Reshaping a minibinder against a HigA2-like protein

An isoleucine on one helix of the target lies beneath side chains from every strand of the starting binder. The target is a HigA2-like helix-turn-helix domain-containing protein from Pseudomonadota, possibly just one domain of it. The binder is a 63-residue miniprotein with three strands and a helix.

Target: MVLPNQFVGAIVGHPSMRAVIASDVPDVTQVVRTDLRAILVRVVAQTGLSQTRTAKLCATDQPTLSKVLSGRSDSVSTDQLLRWLTHLGCRIEITVEAPRVEGSGAIKACFHE

Starting binder: MSKIRASMREGRDPNDPNSKFFEITLEKGDNKVTMRIRPSDKPGPIPPVSLFYYFVRHPLLLN

Here is the predicted structure of the unmutated complex.
Amino acid sequence: MVLPNQFVGAIVGHPSMRAVIASDVPDVTQVVRTDLRAILVRVVAQTGLSQTRTAKLCATDQPTLSKVLSGRSDSVSTDQLLRWLTHLGCRIEITVEAPRVEGSGAIKACFHE
Amino acid sequence: MSKIRASMREGRDPNDPNSKFFEITLEKGDNKVTMRIRPSDKPGPIPPVSLFYYFVRHPLLLN
């Protein structure tokens, strides 16, 4: 099972959660991008590698990586951020909740290649 | 009113106490979708982000 126990109420809960940014549909991309960048910053810090070596692992150049980590670039897509995370040793899974399923409060949806 | 709410959290895998993960959750009405990002020595496929947005807007029909 790859799902956490708490699949509902993600806008509230644990003290370690970030504040939820309420936004209209057109703005959700920017919120997710901001969260992914914050995650990427933490993952990079965990590696202990220089930005130059991190950029090599991500198959990019150090100036591009530096701008993204500092939040000064919107030129890198959100899908690119996911690819960098996988190059740094992360697995990414999407889980969908569908309240129409009998006997279950969550449905696991894993991507196939 | 079509608000999409987003939140991010950290957690630990109960089967691996040194393993941290990050989750981003999107909610719109009763629709909820979560992306989990965790360290792994076994890489997996990379989901398209467009699918993440699609699921929060279009509930998955199962059964």

All structures and effects here are computed from models of the interface, not measured. Each candidate makes one or more swaps in the running best, initially the starting binder, and is compared with it. Residues belong to the binder unless marked as the target's.

1. What happens with I24F in the second strand and L62A in the tail? Prediction: The candidate ranks far worse. I24 rests against target D35, L36 and I39, whereas F24 touches target V32 and D35 as the pose shifts. Position 62 trades target I107 for F111. The ring may fit poorly against the target helix, but either swap could be responsible.

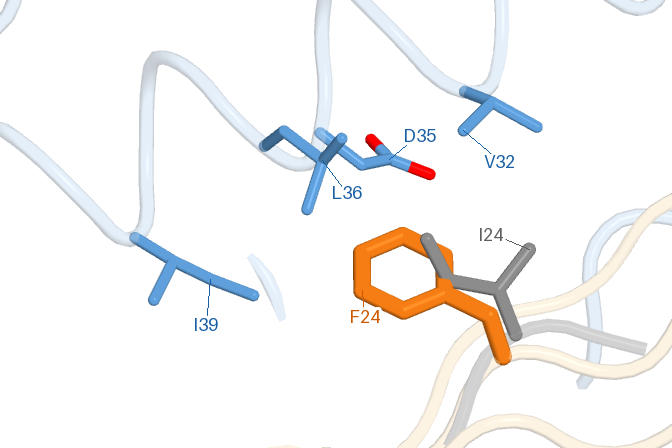
I24F beside target V32, D35, L36 and I39, with the old side chain gray, the new one orange and target residues blue. Here and below, any dashes link polar atoms that lie close in one sampled model; some don't hold up in repeat predictions, and the text doesn't count them.

2. How does K32R, in the third strand, fare? Prediction: It is harmless, with no real gain, so the running best stays. Arginine keeps the backbone hydrogen bond and packing with target E97 and adds a salt bridge to it. Competition from water may leave that charge pair worth little.

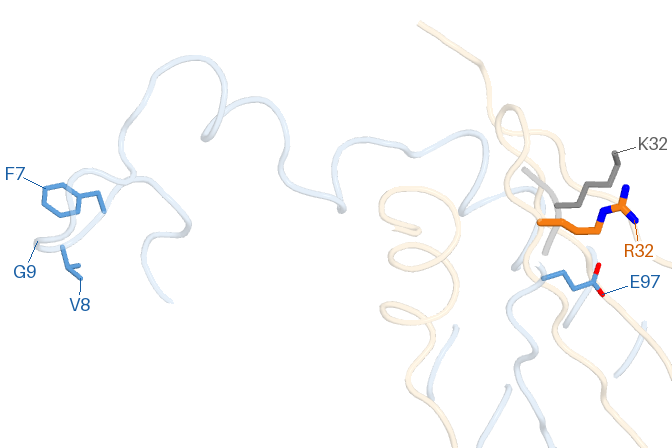
K32R with target E97 and F7.

3. What if K32R comes with M35V, in the same strand? Prediction: The pair is computed to be unfavorable. R32 behaves as before, which points to M35V. Methionine reaches target L82, I92 and I94, while valine touches only I94 and the pose moves. The shorter side chain probably underfills this hydrophobic space.

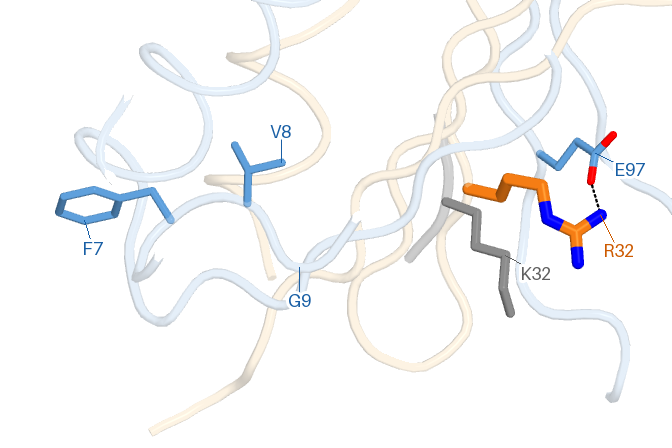
K32R with target E97 and neighboring F7 and V8.

4. What comes of K3F near the N-terminus, I24V and R36Q in the strands, and L61Q in the helix? Prediction: The set is very harmful, and no reliable bound arrangement emerges. Previously, I24 lay against target D35, L36 and I39, and R36 paired its backbone with target E93, while K3 and L61 made little contact. Trimming I24 could loosen the packing, but the swaps cannot be separated.

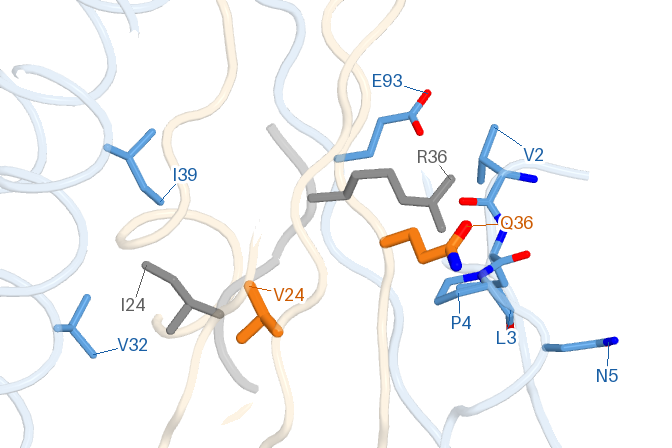
R36Q and I24V, overlaid on the earlier pose, with target V32, I39 and E93.

5. How do S2E and I46P in loops, P39Q in the third strand and R57Y in the helix perform together? Prediction: The candidate ranks worse. Q39 gains a hydrogen bond to target Q46, Y57 still touches target V25, and position 2 stays peripheral. P46 only grazes target T86, where isoleucine covered target L82, R83 and T86. The pose shifts and I37 loses target L85 and I92, so lost packing may outweigh the new bond.

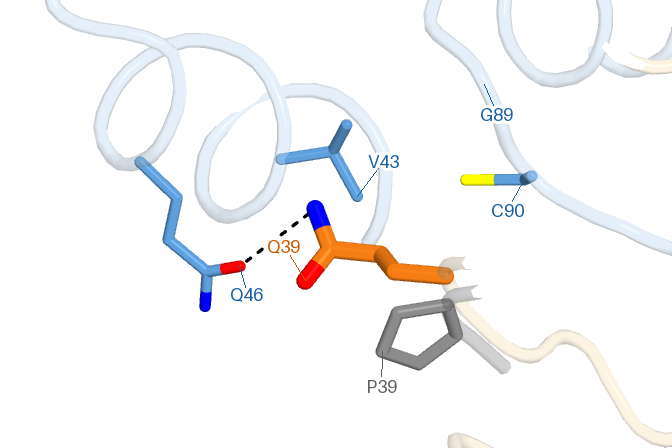
P39Q with target V43, Q46, G89 and C90.

6. What about K32F and T34V in the third strand, with V49I and Y53F in the helix? Prediction: Expected affinity decreases sharply, and the binder cannot be placed with confidence. K32 and T34 had backbone bonds to target E97 and T95, V49 sat by target T78, D79 and L82, and Y53 by target V28, T29 and V32. Every swap adds hydrophobicity, but the contacts do not reveal which matters.

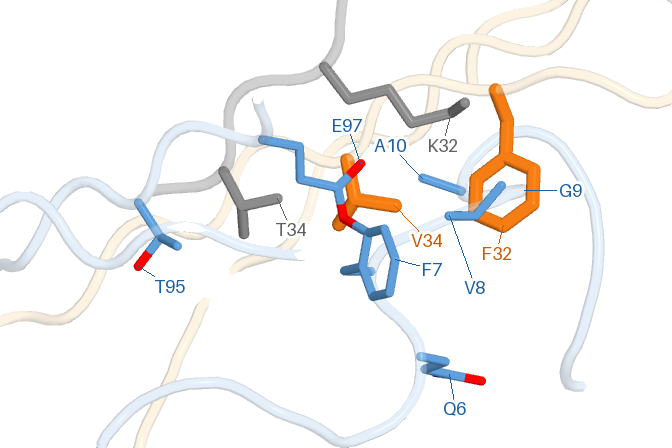
K32F and T34V, overlaid on the earlier pose, with target T95 and E97.

7. What does V33W do in the third strand? Prediction: It is strongly unfavorable, leaving no dependable pose. Valine sits against target V96 where the two proteins' strands pair, and tryptophan is probably too bulky there.

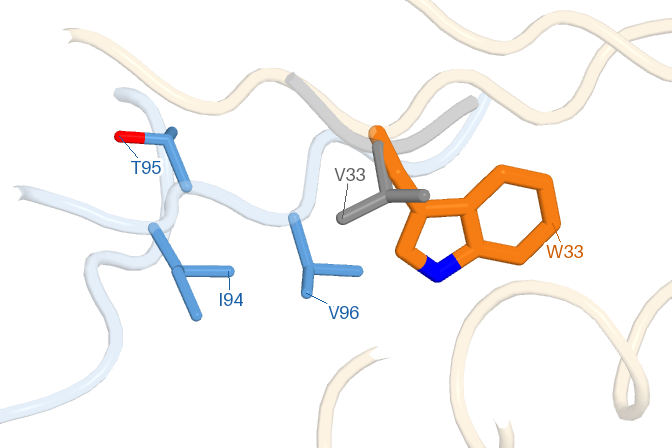
V33W with target I94, T95 and V96.

8. And V33H? Prediction: Histidine also ranks far worse, again without a trustworthy pose. Both ring replacements suggest that the spot beside target V96 suits a compact, strand-favoring side chain like valine.

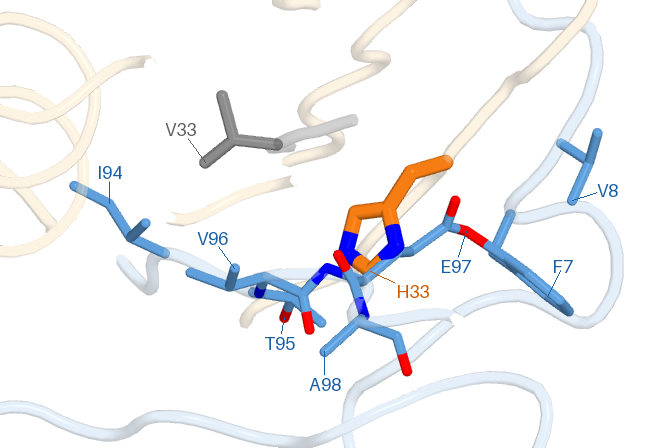
V33H, overlaid on the earlier pose, with target I94, V96 and A98.

9. What follows from R38K, further along that strand? Prediction: The ranking is essentially unchanged, and the running best stays. Lysine keeps the positive charge and the backbone hydrogen bond to target R91, which needs no particular side chain.

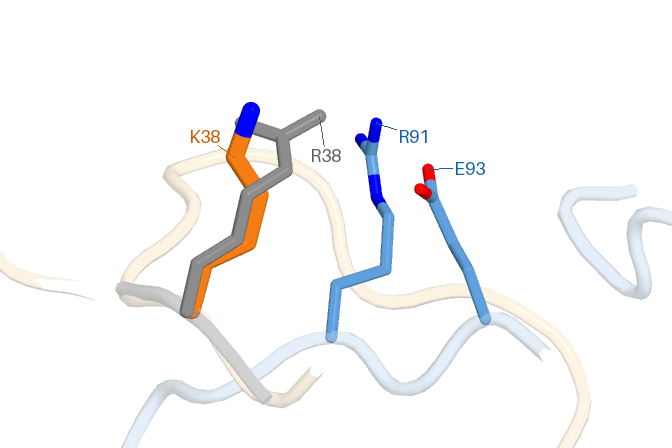
R38K with target R91 and E93.

10. How does F55L, in the helix, compare? Prediction: It is helpful and becomes the running best. Both side chains touch target V96, so the contacts alone do not explain the gain. The smaller leucine may settle more easily against the target strand.

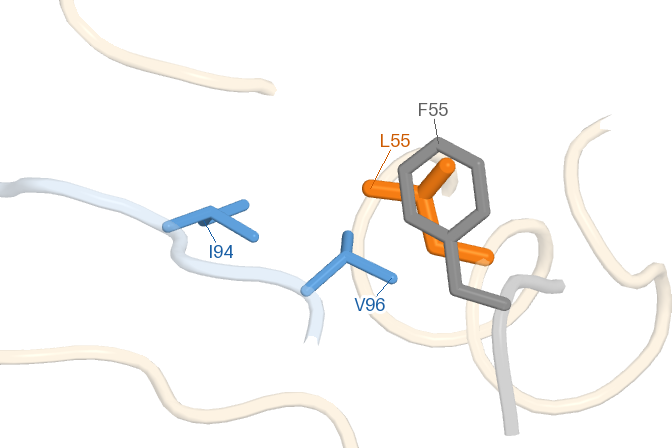
F55L with target I94 and V96.

11. What results from L26F in the second strand and T34S in the third? Prediction: Together they weaken modelled binding. F26 extends leucine's contact with target V32 to V28 and V31, and S34 keeps the backbone bond to target T95. However, L55 loses target V96 and S40 loses target R91, so local gains may be offset elsewhere.

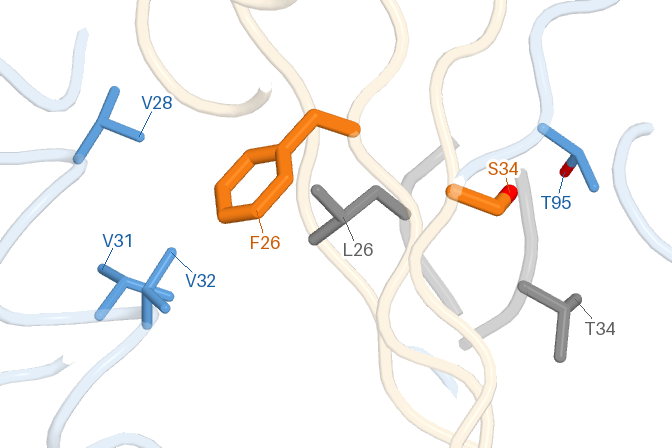
L26F and T34S with target V28, V31, V32 and T95.

12. What of T34S and P39Q in the third strand, plus V49I and P59Y in the helix? Prediction: Computed affinity increases, and all four swaps are carried forward. Y59 lies against target V96 and A98, where proline had no steady contact. I49 retains target T78, D79 and L82, S34 keeps its backbone bond, and Q39 only brushes the target. The tyrosine's added surface is a plausible cause, though it is not tested alone.

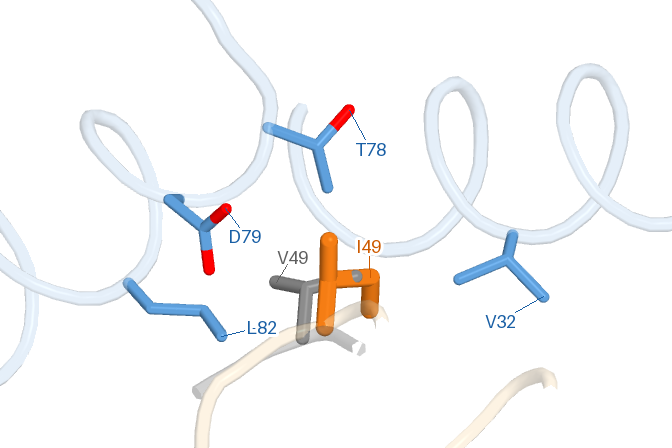
V49I with target V32, T78, D79 and L82.

13. Where does S34L, in the third strand, leave the design? Prediction: The effect is neutral, and serine stays. Leucine keeps the backbone bond to target T95 and adds packing with target T95 and E97, while V33 loses target V96. This position seems to serve mainly through its backbone.

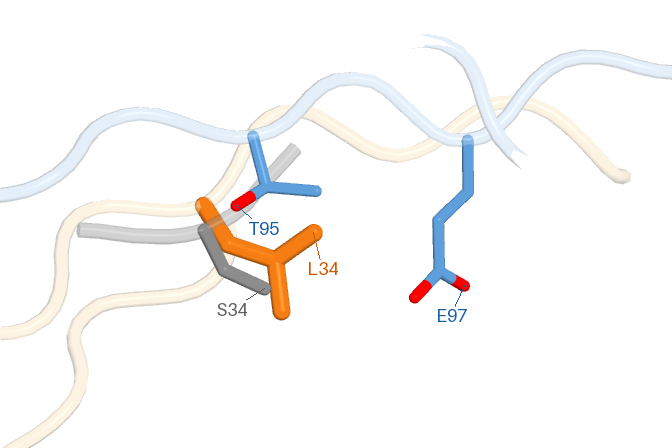
S34L with target T95 and E97.

14. What happens with K32T in the third strand and S40Q in the following loop? Prediction: Modelled binding weakens greatly. Their backbone bonds to target E97 and G89 persist, and Q40 adds contact with target R91. But T32 no longer packs against target E97, and I37 loses target L85. A long, positive side chain may suit position 32, although S40Q could share the blame.

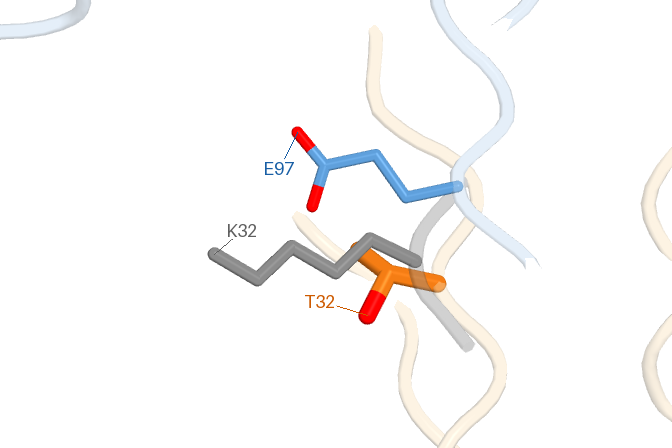
K32T with target E97.

15. How do L26F in the second strand and I46P in the loop before the helix fare? Prediction: The pair is computed to be favorable and joins the running best. F26 covers target V28, V31 and V32, a hydrophobic patch that leucine by now hardly reaches. P46 keeps target L82, R83 and T86, and I4 gains a backbone bond to target S23. Both swaps appeared in lower-ranked candidates, so their value probably depends on the accompanying residues.

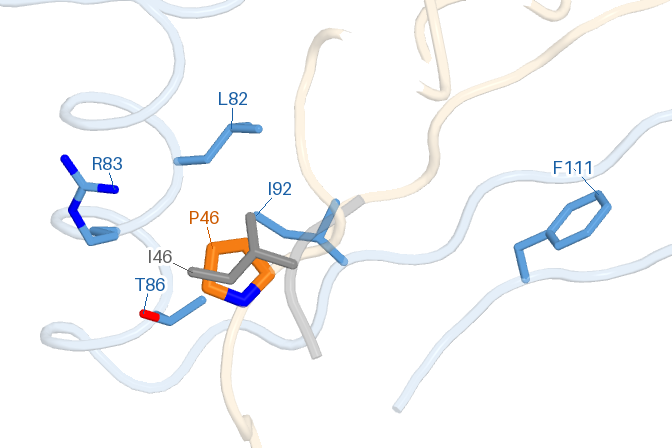
I46P with target L82, R83 and T86.

16. What comes of I24V and F26K in the second strand, P43K in a loop and F52Y in the helix? Prediction: The candidate ranks much worse and has no credible pose. I24 and F26 covered the target helix from V28 to I39, P43 lay on target T86, G89 and C90, and F52 touched target V32 and I94. Charge or a hydroxyl on these largely nonpolar surfaces is probably costly, but no swap is isolated.

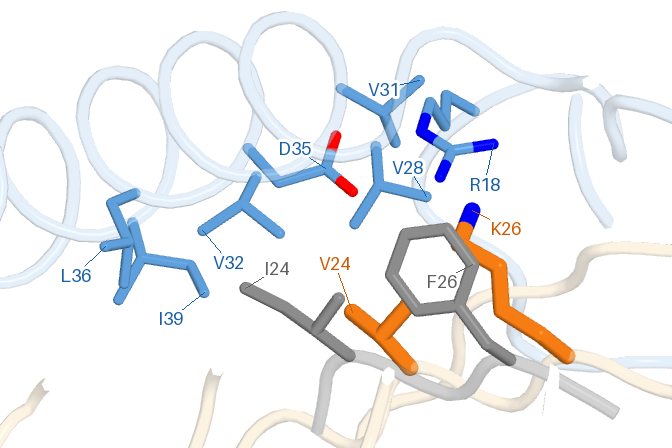
F26K and I24V, overlaid on the earlier pose, with target V28, V31, V32 and I39.

17. What about P47I and P48H, just before the helix? Prediction: These swaps are harmful. P47 touches target I92 and I94, whereas I47 keeps only I92. Position 48 skims target D79 either way. The R38 salt bridge to target E93 and the K42 hydrogen bond to target R91 also disappear, suggesting that the prolines help hold the loop in shape.

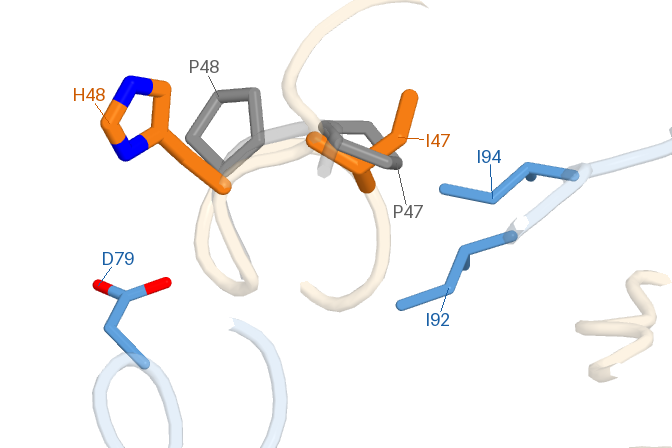
P47I and P48H with target D79, I92 and I94.

18. How do M8K and R9W in the first strand combine with K42E and P43Y in a loop? Prediction: Expected affinity decreases. M8 has backbone bonds to target S16 and M17 and nestles among target M17, R18, D35 and I39, while K8 retains only D35. W9 gains packing with target P15, E42 trades a hydrogen bond to target R91 for a salt bridge, and Y43 loses target C90. Losing methionine's fit may outweigh the gains.

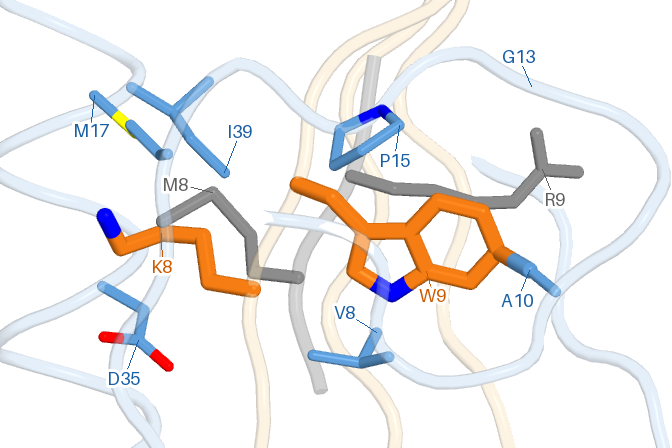
M8K and R9W with target P15, M17, D35 and I39.

The overall best is candidate 15, which ranks far better than the start and has a confidently predicted interface. It carries L26F, T34S, P39Q, I46P, V49I, F55L and P59Y.

Final binder: MSKIRASMREGRDPNDPNSKFFEITFEKGDNKVSMRIRQSDKPGPPPPISLFYYLVRHYLLLN

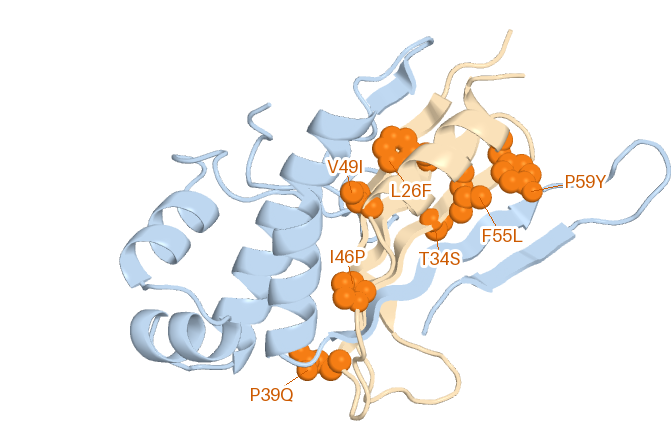
The final complex, with the target pale blue, the binder pale orange and side chains that differ from the start as orange spheres.

The predictions favor a binder that pairs its backbone with target G89 to E97 and covers the neighboring hydrophobic surfaces. Along that pairing, they favor compact valine at 33 and long, nonpolar methionine at 35, with I37 against target I39 and I92. Lysine or arginine serves at 32 and 38, and 34 accepts serine or leucine.

Against the target helix from V28 to V43, the best model places nonpolar M8, F22, I24 and F26, with E10 pairing with target R42. Prolines at 43, 46 and 47 lead into a helix that presents I49 to target L82, and F52 and Y53 to target V32. Beside target V96, leucine is favored over phenylalanine at 55, and Y59 extends the contact.

The predictions argue against tryptophan or histidine at 33 and valine at 35. Less certainly, since these swaps came in groups, they discourage replacing I24, shortening K32, putting charge at 8 or 26, and removing the prolines at 47 and 48. An extra salt bridge or contact does not by itself ensure a predicted gain.